# Editing a minibinder against a bacterial kinase

The surface this binder covers, on 4-diphosphocytidyl-2-C-methyl-D-erythritol kinase from Chlorobium chlorochromatii, is a glycine-rich pocket bordered by hydrophobic and charged patches. The binder has 63 residues and three helices. Every structure and outcome here is computed, with nothing measured.

Target: MQAKAFAKINLGLFITGKRPDGYHNLETIFAPINWYDTITFEAADTISMSCTNLDLPVDENNLCIKAARALQQAAGVQHGIAMTLEKKVPFGAGLGGGSSDAATVLRVLNHLWQLNLPHATLHNIAVKLGADVPYFLFSKGIAYAGGIGDELEDLQTSLPFAILTVFPNEHIATVWAYKNFYRRFELQRPNLNTLVKNLCTTGNTSALPSFENDFEAAVFDHFPTVRDVKTMLMENGALYASLSGSGSALFGLFANEAEAYAAIESLPATYRTNITPARFVMDDGTGL

Starting binder: MRELTEEERSELFESEFGDNSFYPLLEFYKEEFGDIDDDEDLDDELFDFMDRKYEEVVDRYLR

Folding the sequences together gives this model.
């Protein structure tokens, strides 16, 4: 069996507080993009995984291996699987590729191993693997996220824009981003859930500037190459552009794919790009 | 023996921690040193610990 693990962007990302447990409260809109990794699953007696990119030794620290082991433990089974990962989503780019890979393993193996685990059990496994993993496990489209990014509301809608996603080859660690973002916990924030529902229903672009990303200012001050991408997108037809996650990937929203393709010509040829059609939803190819 | 490129480091960290390494590293800190206080000096200790953990992952891979 083969499955696609799609990436996401963040349309708006508000860091609203620091919790006593050291985590940050945040609000964001997850939106899927048509940039994906591919995982091939083959019957086997033990759990194994290989990746087509680096010649990395794969061990029990690997997130996809952890996902498979967590299912074994939750269901009390000893099933095996051979997994092959073809990695195409840029690493550490704010696009959620690794979380999507782990979510895909959970979803496919819950089916292949006939576990029929309850939603709450799968959710608890997913959150322990990563805060973004529940989004990729349970949503196919636009979702509102609160809490630490794990309290989800599937909005059952889609963005009416083509999306150009750009990775400018800058690697920004999330630890750096959380250390350096400019904290504005007292700022009154618009309701992202309400704004995105209105945006998707009406197509009215006047609310787009309200979808600010709180990591953006510090990233742009320290990585001017990343800032320049936002400028290039806005000057070349984007209706709105923003950092995704903690970066360094950015996205631009366009009225149609033709305008998104034209904007690529304004970018350095070495930047990695991807175009997502309007109204995109994730279909991993498994029918699950 | 060789130094990893930034892309190789990112692949290594993503494969182990996923897309947000801050929260797994925070849990390692709490496991070793206990609960977090909301203290600015503790934040510096936390981030220094996290940097050391990043290098431990690299070192494990290079062995």
């Amino acid at each position: 069996m083969q499955a696609k693990a799609f990436a996401k962007i963040n349309l708006g990302l508000f860091i609203t507080g620091k919790r006593p447990d050291g985590y940050h409260n945040l609000e964001t809109i997850f939106a899927p993009i048509n940039w994906y990794d591919t995982i091939t699953f083959e019957a086997a007696d033990t759990i194994s995984m290989s990746c087509t990119n680096l010649d990395l030794p794969v061990d029990e620290n690997n997130l996809c291996i952890k996902a498979a082991r967590a299912l074994q433990q939750a269901a009390g089974v000893q099933h095996g699987i051979a997994m092959t990962l073809e990695k195409k989503v840029p690493f550490g780019a704010g696009l959620g590729g690794g979380s999507s890979d782990a979510a895909t393993v959970l979803r496919v193996l819950n089916h292949l191993w006939q576990l029929n685990l309850p939603h709450a059990t799968l959710h608890n496994i997913a959150v322990k693997l990563g805060a973004d993993v529940p989004y990729f496990l349970f949503s196919k489209g636009i979702a509102y996220a609160g809490g630490i990014g794990d309290e989800l509301e599937d909005l059952q809608t889609s963005l009416p824009f083509a999306i150009l996603t750009v990775f400018p080859n800058e690697h920004i660690a999330t630890v750096w981003a959380y250390k350096n973002f400019y904290r504005r916990f007292e700022l009154q924030r618009p309701n992202l859930n309400t704004l995105v529902k209105n945006l998707c229903t009406t197509g009215n672009t006047s609310a787009l500037p309200s979808f600010e990303n709180d990591f953006e200012a510090a990233v742009f001050d320290h990585f001017p190459t990343v800032r320049d991408v936002k400028t290039m997108l806005m000057e070349n037809g984007a209706l709105y552009a923003s950092l995704s996650g903690s970066g360094s990937a950015l996205f631009g929203l366009f009225a149609n794919e033709a305008e998104a393709y034209a904007a690529i010509e304004s970018l350095p040829a070495t930047y990695r790009t991807n175009i997502t059609p309007a109204r995109f939803v994730m279909d991993d190819g498994t029918g699950l | 023996m060789r130094e990893l490129t930034e892309e190789e480091r990112s692949e290594l960290f993503e494969s182990e921690f996923g897309d947000n390494s801050f929260y797994p590293l925070l849990e390692f800190y709490k496991e070793e040193f206990g609960d977090i206080d909301d203290d600015e000096d503790l934040d510096d200790e936390l981030f220094d610990f996290m940097d050391r953990k990043y290098e431990e992952v690299v070192d494990r891979y290079l062995r």

Each round alters the working design, the best so far, and is compared with it. Changed residues are the binder's, and the partners they touch are the target's.

## Round 1: E7A, F22N, K30L

In the first helix, E7 forms a salt bridge with R272. In the second, F22 rests against H24, V175 and Y178, and K30 hydrogen-bonds to D21's backbone.

The variant ranks worse. A7 loses the bridge, L30 has no lasting partner, and N22 shifts toward L26 and I148, bonding to target backbone. Lost aromatic packing may contribute.

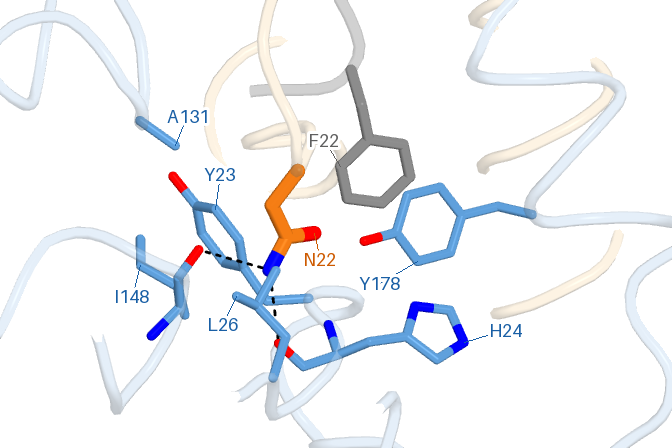
F22N near target H24, I148 and Y178, with the old binder laid onto the new pose (old side chain gray, new orange, target blue). Only one of the repeated predictions is pictured each time, with dashes for its possible hydrogen bonds; the text follows the consensus of the predictions, so the two can differ.

## Round 2: E8P, D19E, F47H

E8 touches L54, and third-helix F47 meets V175 and K179. D19, in a loop, hydrogen-bonds to the backbone of G97, G98 and S99.

This combination ranks far worse, with no reliable placement on the target. Proline may disturb the helix, or glutamate may be too long for the pocket.

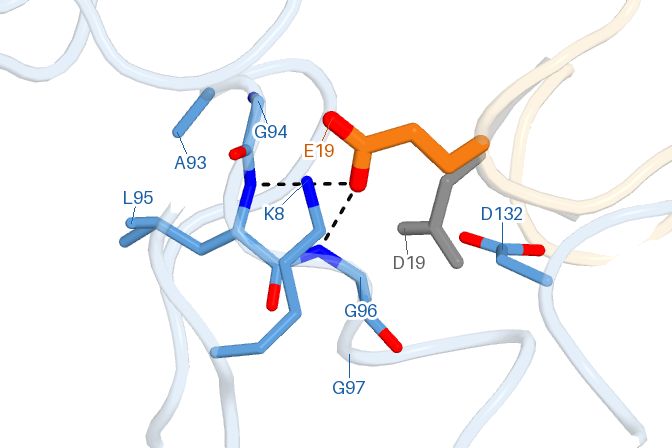
D19E beside target K8, G94, G96, G97 and D132.

## Round 3: E7Q, F17I, S21G

E7 pairs with R272, and F17 grazes L63 and L129. S21, early in the second helix, bonds to T174.

The result ranks worse. Q7 and G21 only brush their former partners, while I17 stays marginal. Losing serine's hydroxyl and gaining glycine's flexibility could loosen the hold on T174.

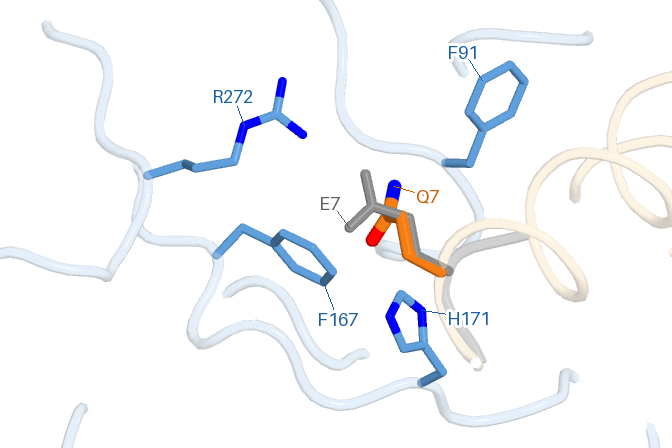
E7Q with target F91, H171 and R272.

## Round 4: S10I, N20T, Y61F

First-helix S10 sits against F91 and hydrogen-bonds to H171. Loop residue N20 skims T174 and Y178, and Y61, near the binder's end, touches P57.

Together the changes rank far worse, and the pose is uncertain. Isoleucine adds bulk and cannot supply serine's hydrogen bond, one possible cause.

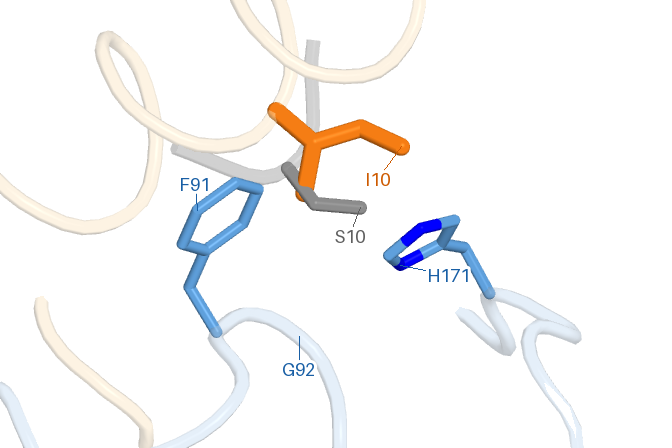
S10I with target F91, G92 and H171.

## Round 5: E6P, L12S, K30R

In the first helix, E6 touches H171 and L12 touches L56. K30 bonds to D21's backbone.

The ranking is about the same, so the working design stays. P6 and R30 preserve their contacts, while S12 lets go of L56, suggesting that this hydrophobic contact is dispensable.

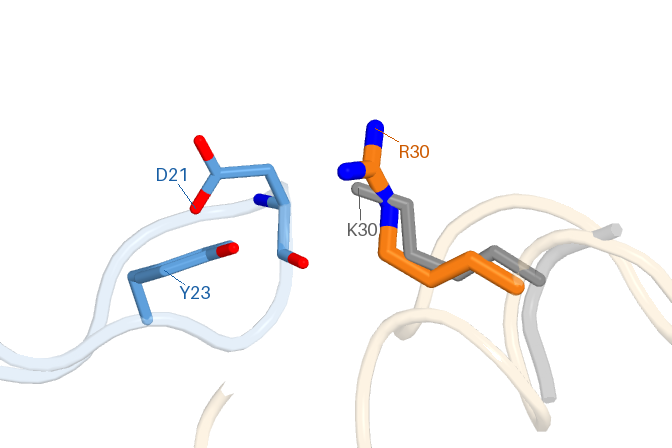
K30R with target D21 and Y23.

## Round 6: E6D, E7Q, S21R

E6 and E7 lie against H171, E7 also pairs with R272, and S21 bonds to T174.

This set ranks far worse, with no dependable pose. Round 3 also carried E7Q and fell less, so suspicion leans toward bulky arginine crowding T174.

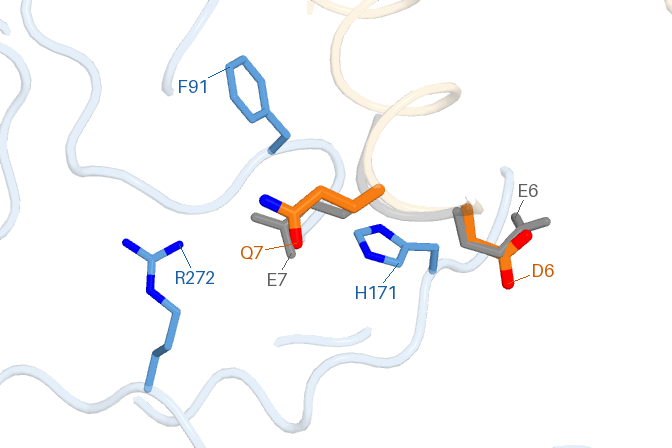
E7Q and E6D with target F91, H171 and R272.

## Round 7: S10Y, N20M, F22A

S10 bonds to H171, N20 lies lightly against T174 and Y178, and F22 covers H24, V175 and Y178.

The design ranks far worse and cannot be placed confidently. Tyrosine may overfill serine's space, while alanine would leave a gap where the ring was.

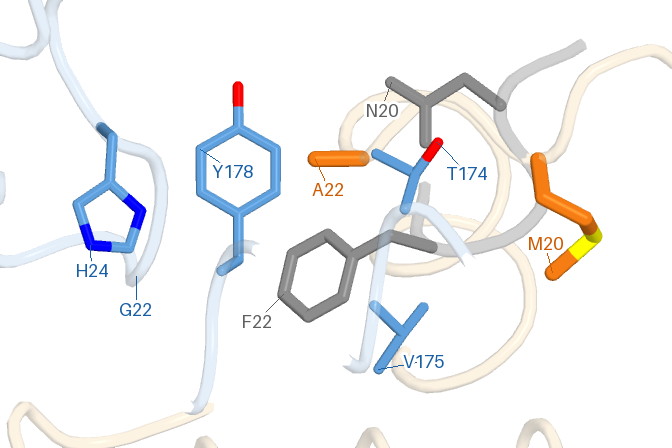
F22A and N20M with target H24, T174, V175 and Y178.

## Round 8: F17Y, Y23K, L26A

F17 makes slight contact with L63 and L129. In the second helix, binder Y23 bonds to H24 and Y178, and both it and L26 lean on the target's own Y23.

Here the variant ranks far worse, without a trustworthy pose. Removing both the ring and the leucine plausibly strips the packing around that target tyrosine.

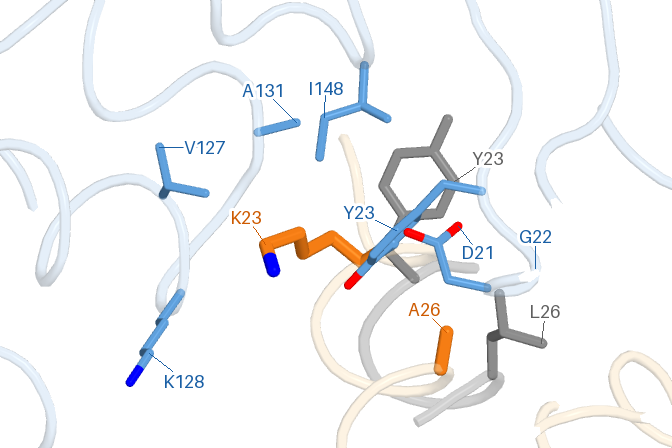
Y23K and L26A with target G22, Y23, A131 and I148.

## Round 9: E6N, E7L, F22I

E6 and E7 contact H171, E7 bridges to R272, and F22 lies against H24, V175 and Y178.

The outcome ranks far worse, with the binding mode unresolved. Isoleucine is hydrophobic but branched, so the flat shape of F22 may matter.

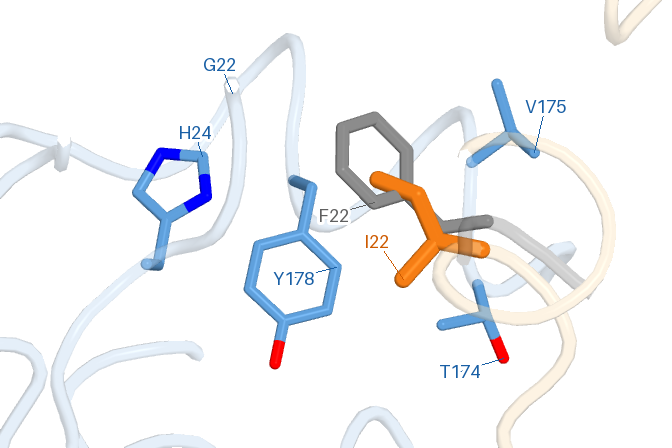
F22I with target H24, V175 and Y178.

## Round 10: E11Q, F22Y, D38I

First-helix E11 touches F91 and bonds to L54's backbone. F22 sits against H24, V175 and Y178, and D38, in the loop before the third helix, just reaches K18.

The variant ranks better and becomes the working design. Y22 keeps a ring against H24 and Y178 and adds a hydrogen bond to target G22's backbone. Q11 trades its hydrogen bond for contact with L56, while I38 meets G22 and bonds backbone to backbone with P20. Any of these could help, evidently outweighing the loss of binder S21's bonds to T174.

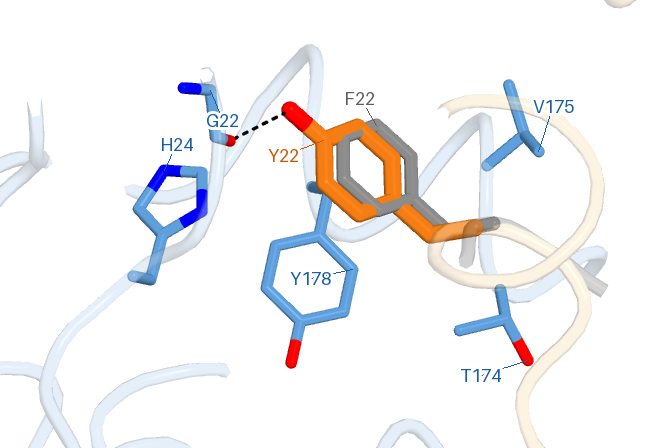
F22Y with target G22, H24 and Y178.

## Round 11: L12V, Y22R, K30R

L12 touches L56, Y22 spans G22, H24 and Y178, and K30 bonds to D21.

These changes rank far worse. V12 and R30 keep only faint contacts, while R22 bonds to G22 and H24 and still reaches Y178. Round 5 tolerated K30R and a smaller residue at 12, so the missing ring is the likeliest cause.

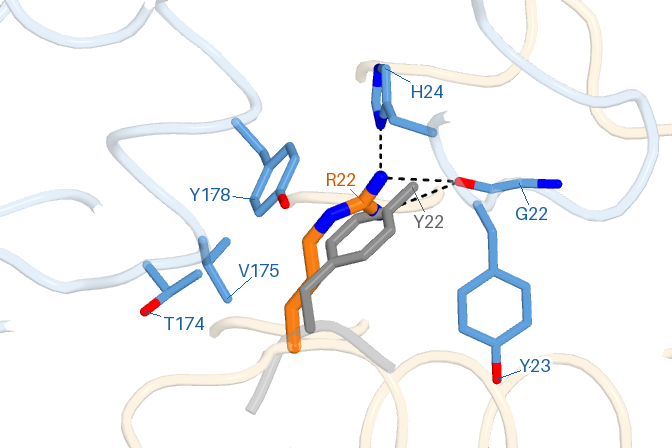
Y22R with target G22, H24 and Y178.

## Round 12: L25I, D43E, Y54L

Second-helix L25 brushes V175. In the third helix, D43 forms a salt bridge with K18, and Y54 rests on A173 and V175.

This version ranks better and is carried forward. E43 pairs with both K18 and R183, L54 retains V175, and I25 remains peripheral. Elsewhere, binder S21 regains T174 and S15 bonds to N62. Glutamate's longer reach is a plausible benefit, though it is not tested alone.

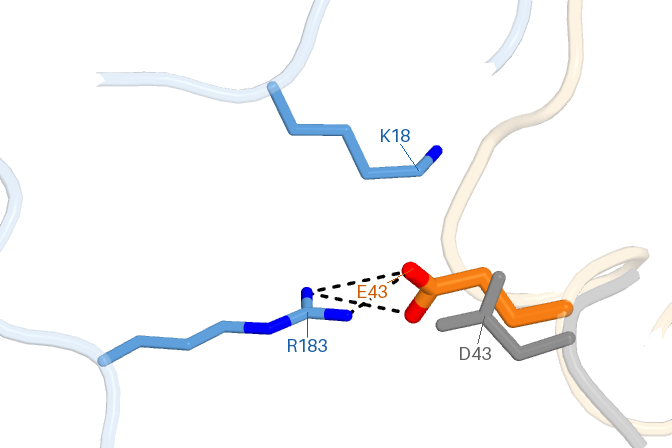
D43E with target K18 and R183.

## Round 13: E6D, E8Q, S15N

E6 touches H171, and E8 now lacks a regular partner. S15, late in the first helix, bonds to N62 and, through its backbone, L63.

The ranking hardly moves, and the changes are dropped. D6 keeps H171, Q8 grazes L56, and N15 retains only the backbone bond, so the N62 bond seems optional.

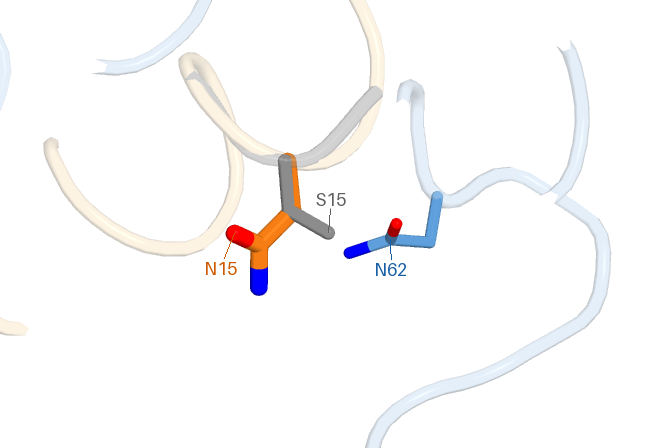
S15N with target N62.

## Round 14: E6D, E7A, S15N

E6 meets H171, E7 contacts F91, H171 and R272, and S15 bonds to N62 and L63.

It ranks about level with the working design, which stands. D6 and A7 both touch H171, and N15 keeps N62 but loses L63. The R272 bridge disappears without evident cost, perhaps because water competes for exposed charges.

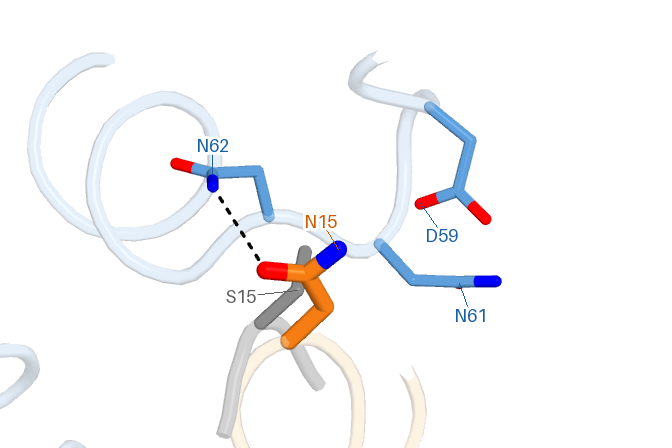
S15N with target D59, N61 and N62.

## Round 15: N20T, Y22Q, D37Y

N20 now hydrogen-bonds to T174, Y22 lies against H24 and Y178 while bonding to G22, and loop residue D37 touches P20.

The trio ranks far worse. T20 moves to A131 and D132, Q22 bonds to the backbone of H24 and I148, and Y37 stays on P20. Binder D19 loses G98. The new polar bonds apparently cannot replace the ring and the T174 contacts.

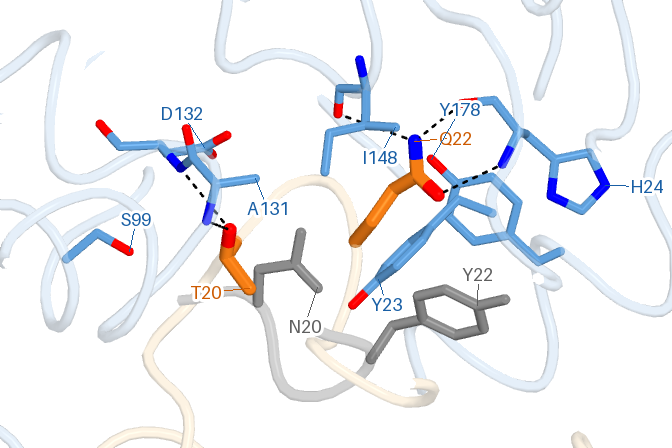
Y22Q and N20T with target H24, D132, I148 and Y178, the old binder laid onto the new pose.

## Round 16: E7A, E8Q, Y61A

E7 contacts F91, H171 and R272, E8 has no consistent partner, and Y61 rests against L56 and P57.

The ranking is essentially unchanged, and nothing is adopted. A7 keeps F91 and H171, Q8 skims D55 and L56, and A61 leaves the interface. Both the salt bridge and this outlying ring appear expendable.

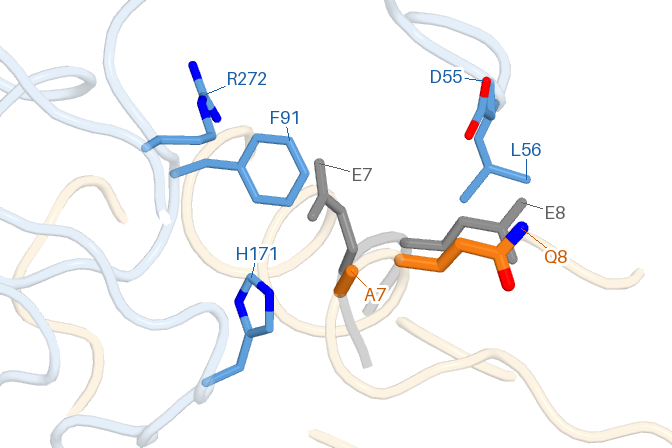
E7A and E8Q with target L56, F91, H171 and R272.

## The final design

The best design comes from round 12 and carries E11Q, F22Y, L25I, D38I, D43E and Y54L. It ranks far better than the start, with a confidently predicted interface.

Final binder: MRELTEEERSQLFESEFGDNSYYPILEFYKEEFGDIDIDEDLEDELFDFMDRKLEEVVDRYLR

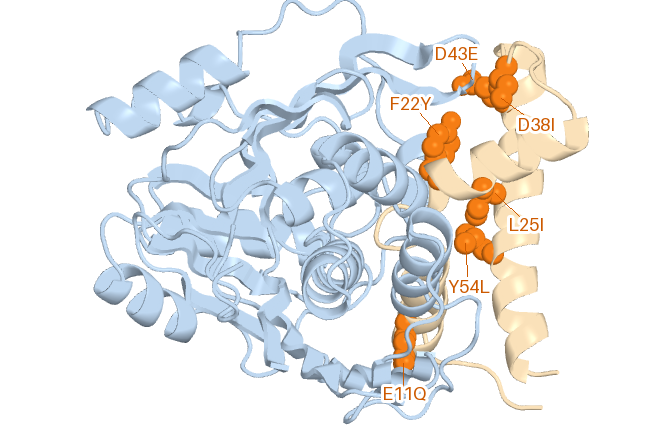
The final complex, target pale blue and binder pale orange, with side chains that differ from the start as orange spheres.

## What this target wants

The predictions favor an aromatic ring at binder position 22, against target H24 and Y178, with tyrosine in the best design. Every non-aromatic replacement appears in a variant that ranks worse, though always alongside other changes.

They also favor keeping short polar side chains on the binder: D19 in the glycine-rich pocket, S10 at target H171, and N20 and S21 at target T174. Binder Y23 and L26 supply packing around target Y23. The final model also places binder Q11 on target L54, L56 and F91, binder I38 by target P20 and G22, and the long acidic E43 between target K18 and R183.

Binder positions 6, 7, 8, 12, 15, 30 and 61 tolerate at least some substitutions. The changes to avoid, by these predictions, are removing the rings at 22 and 23, enlarging 10, 19 or 21, and replacing N20.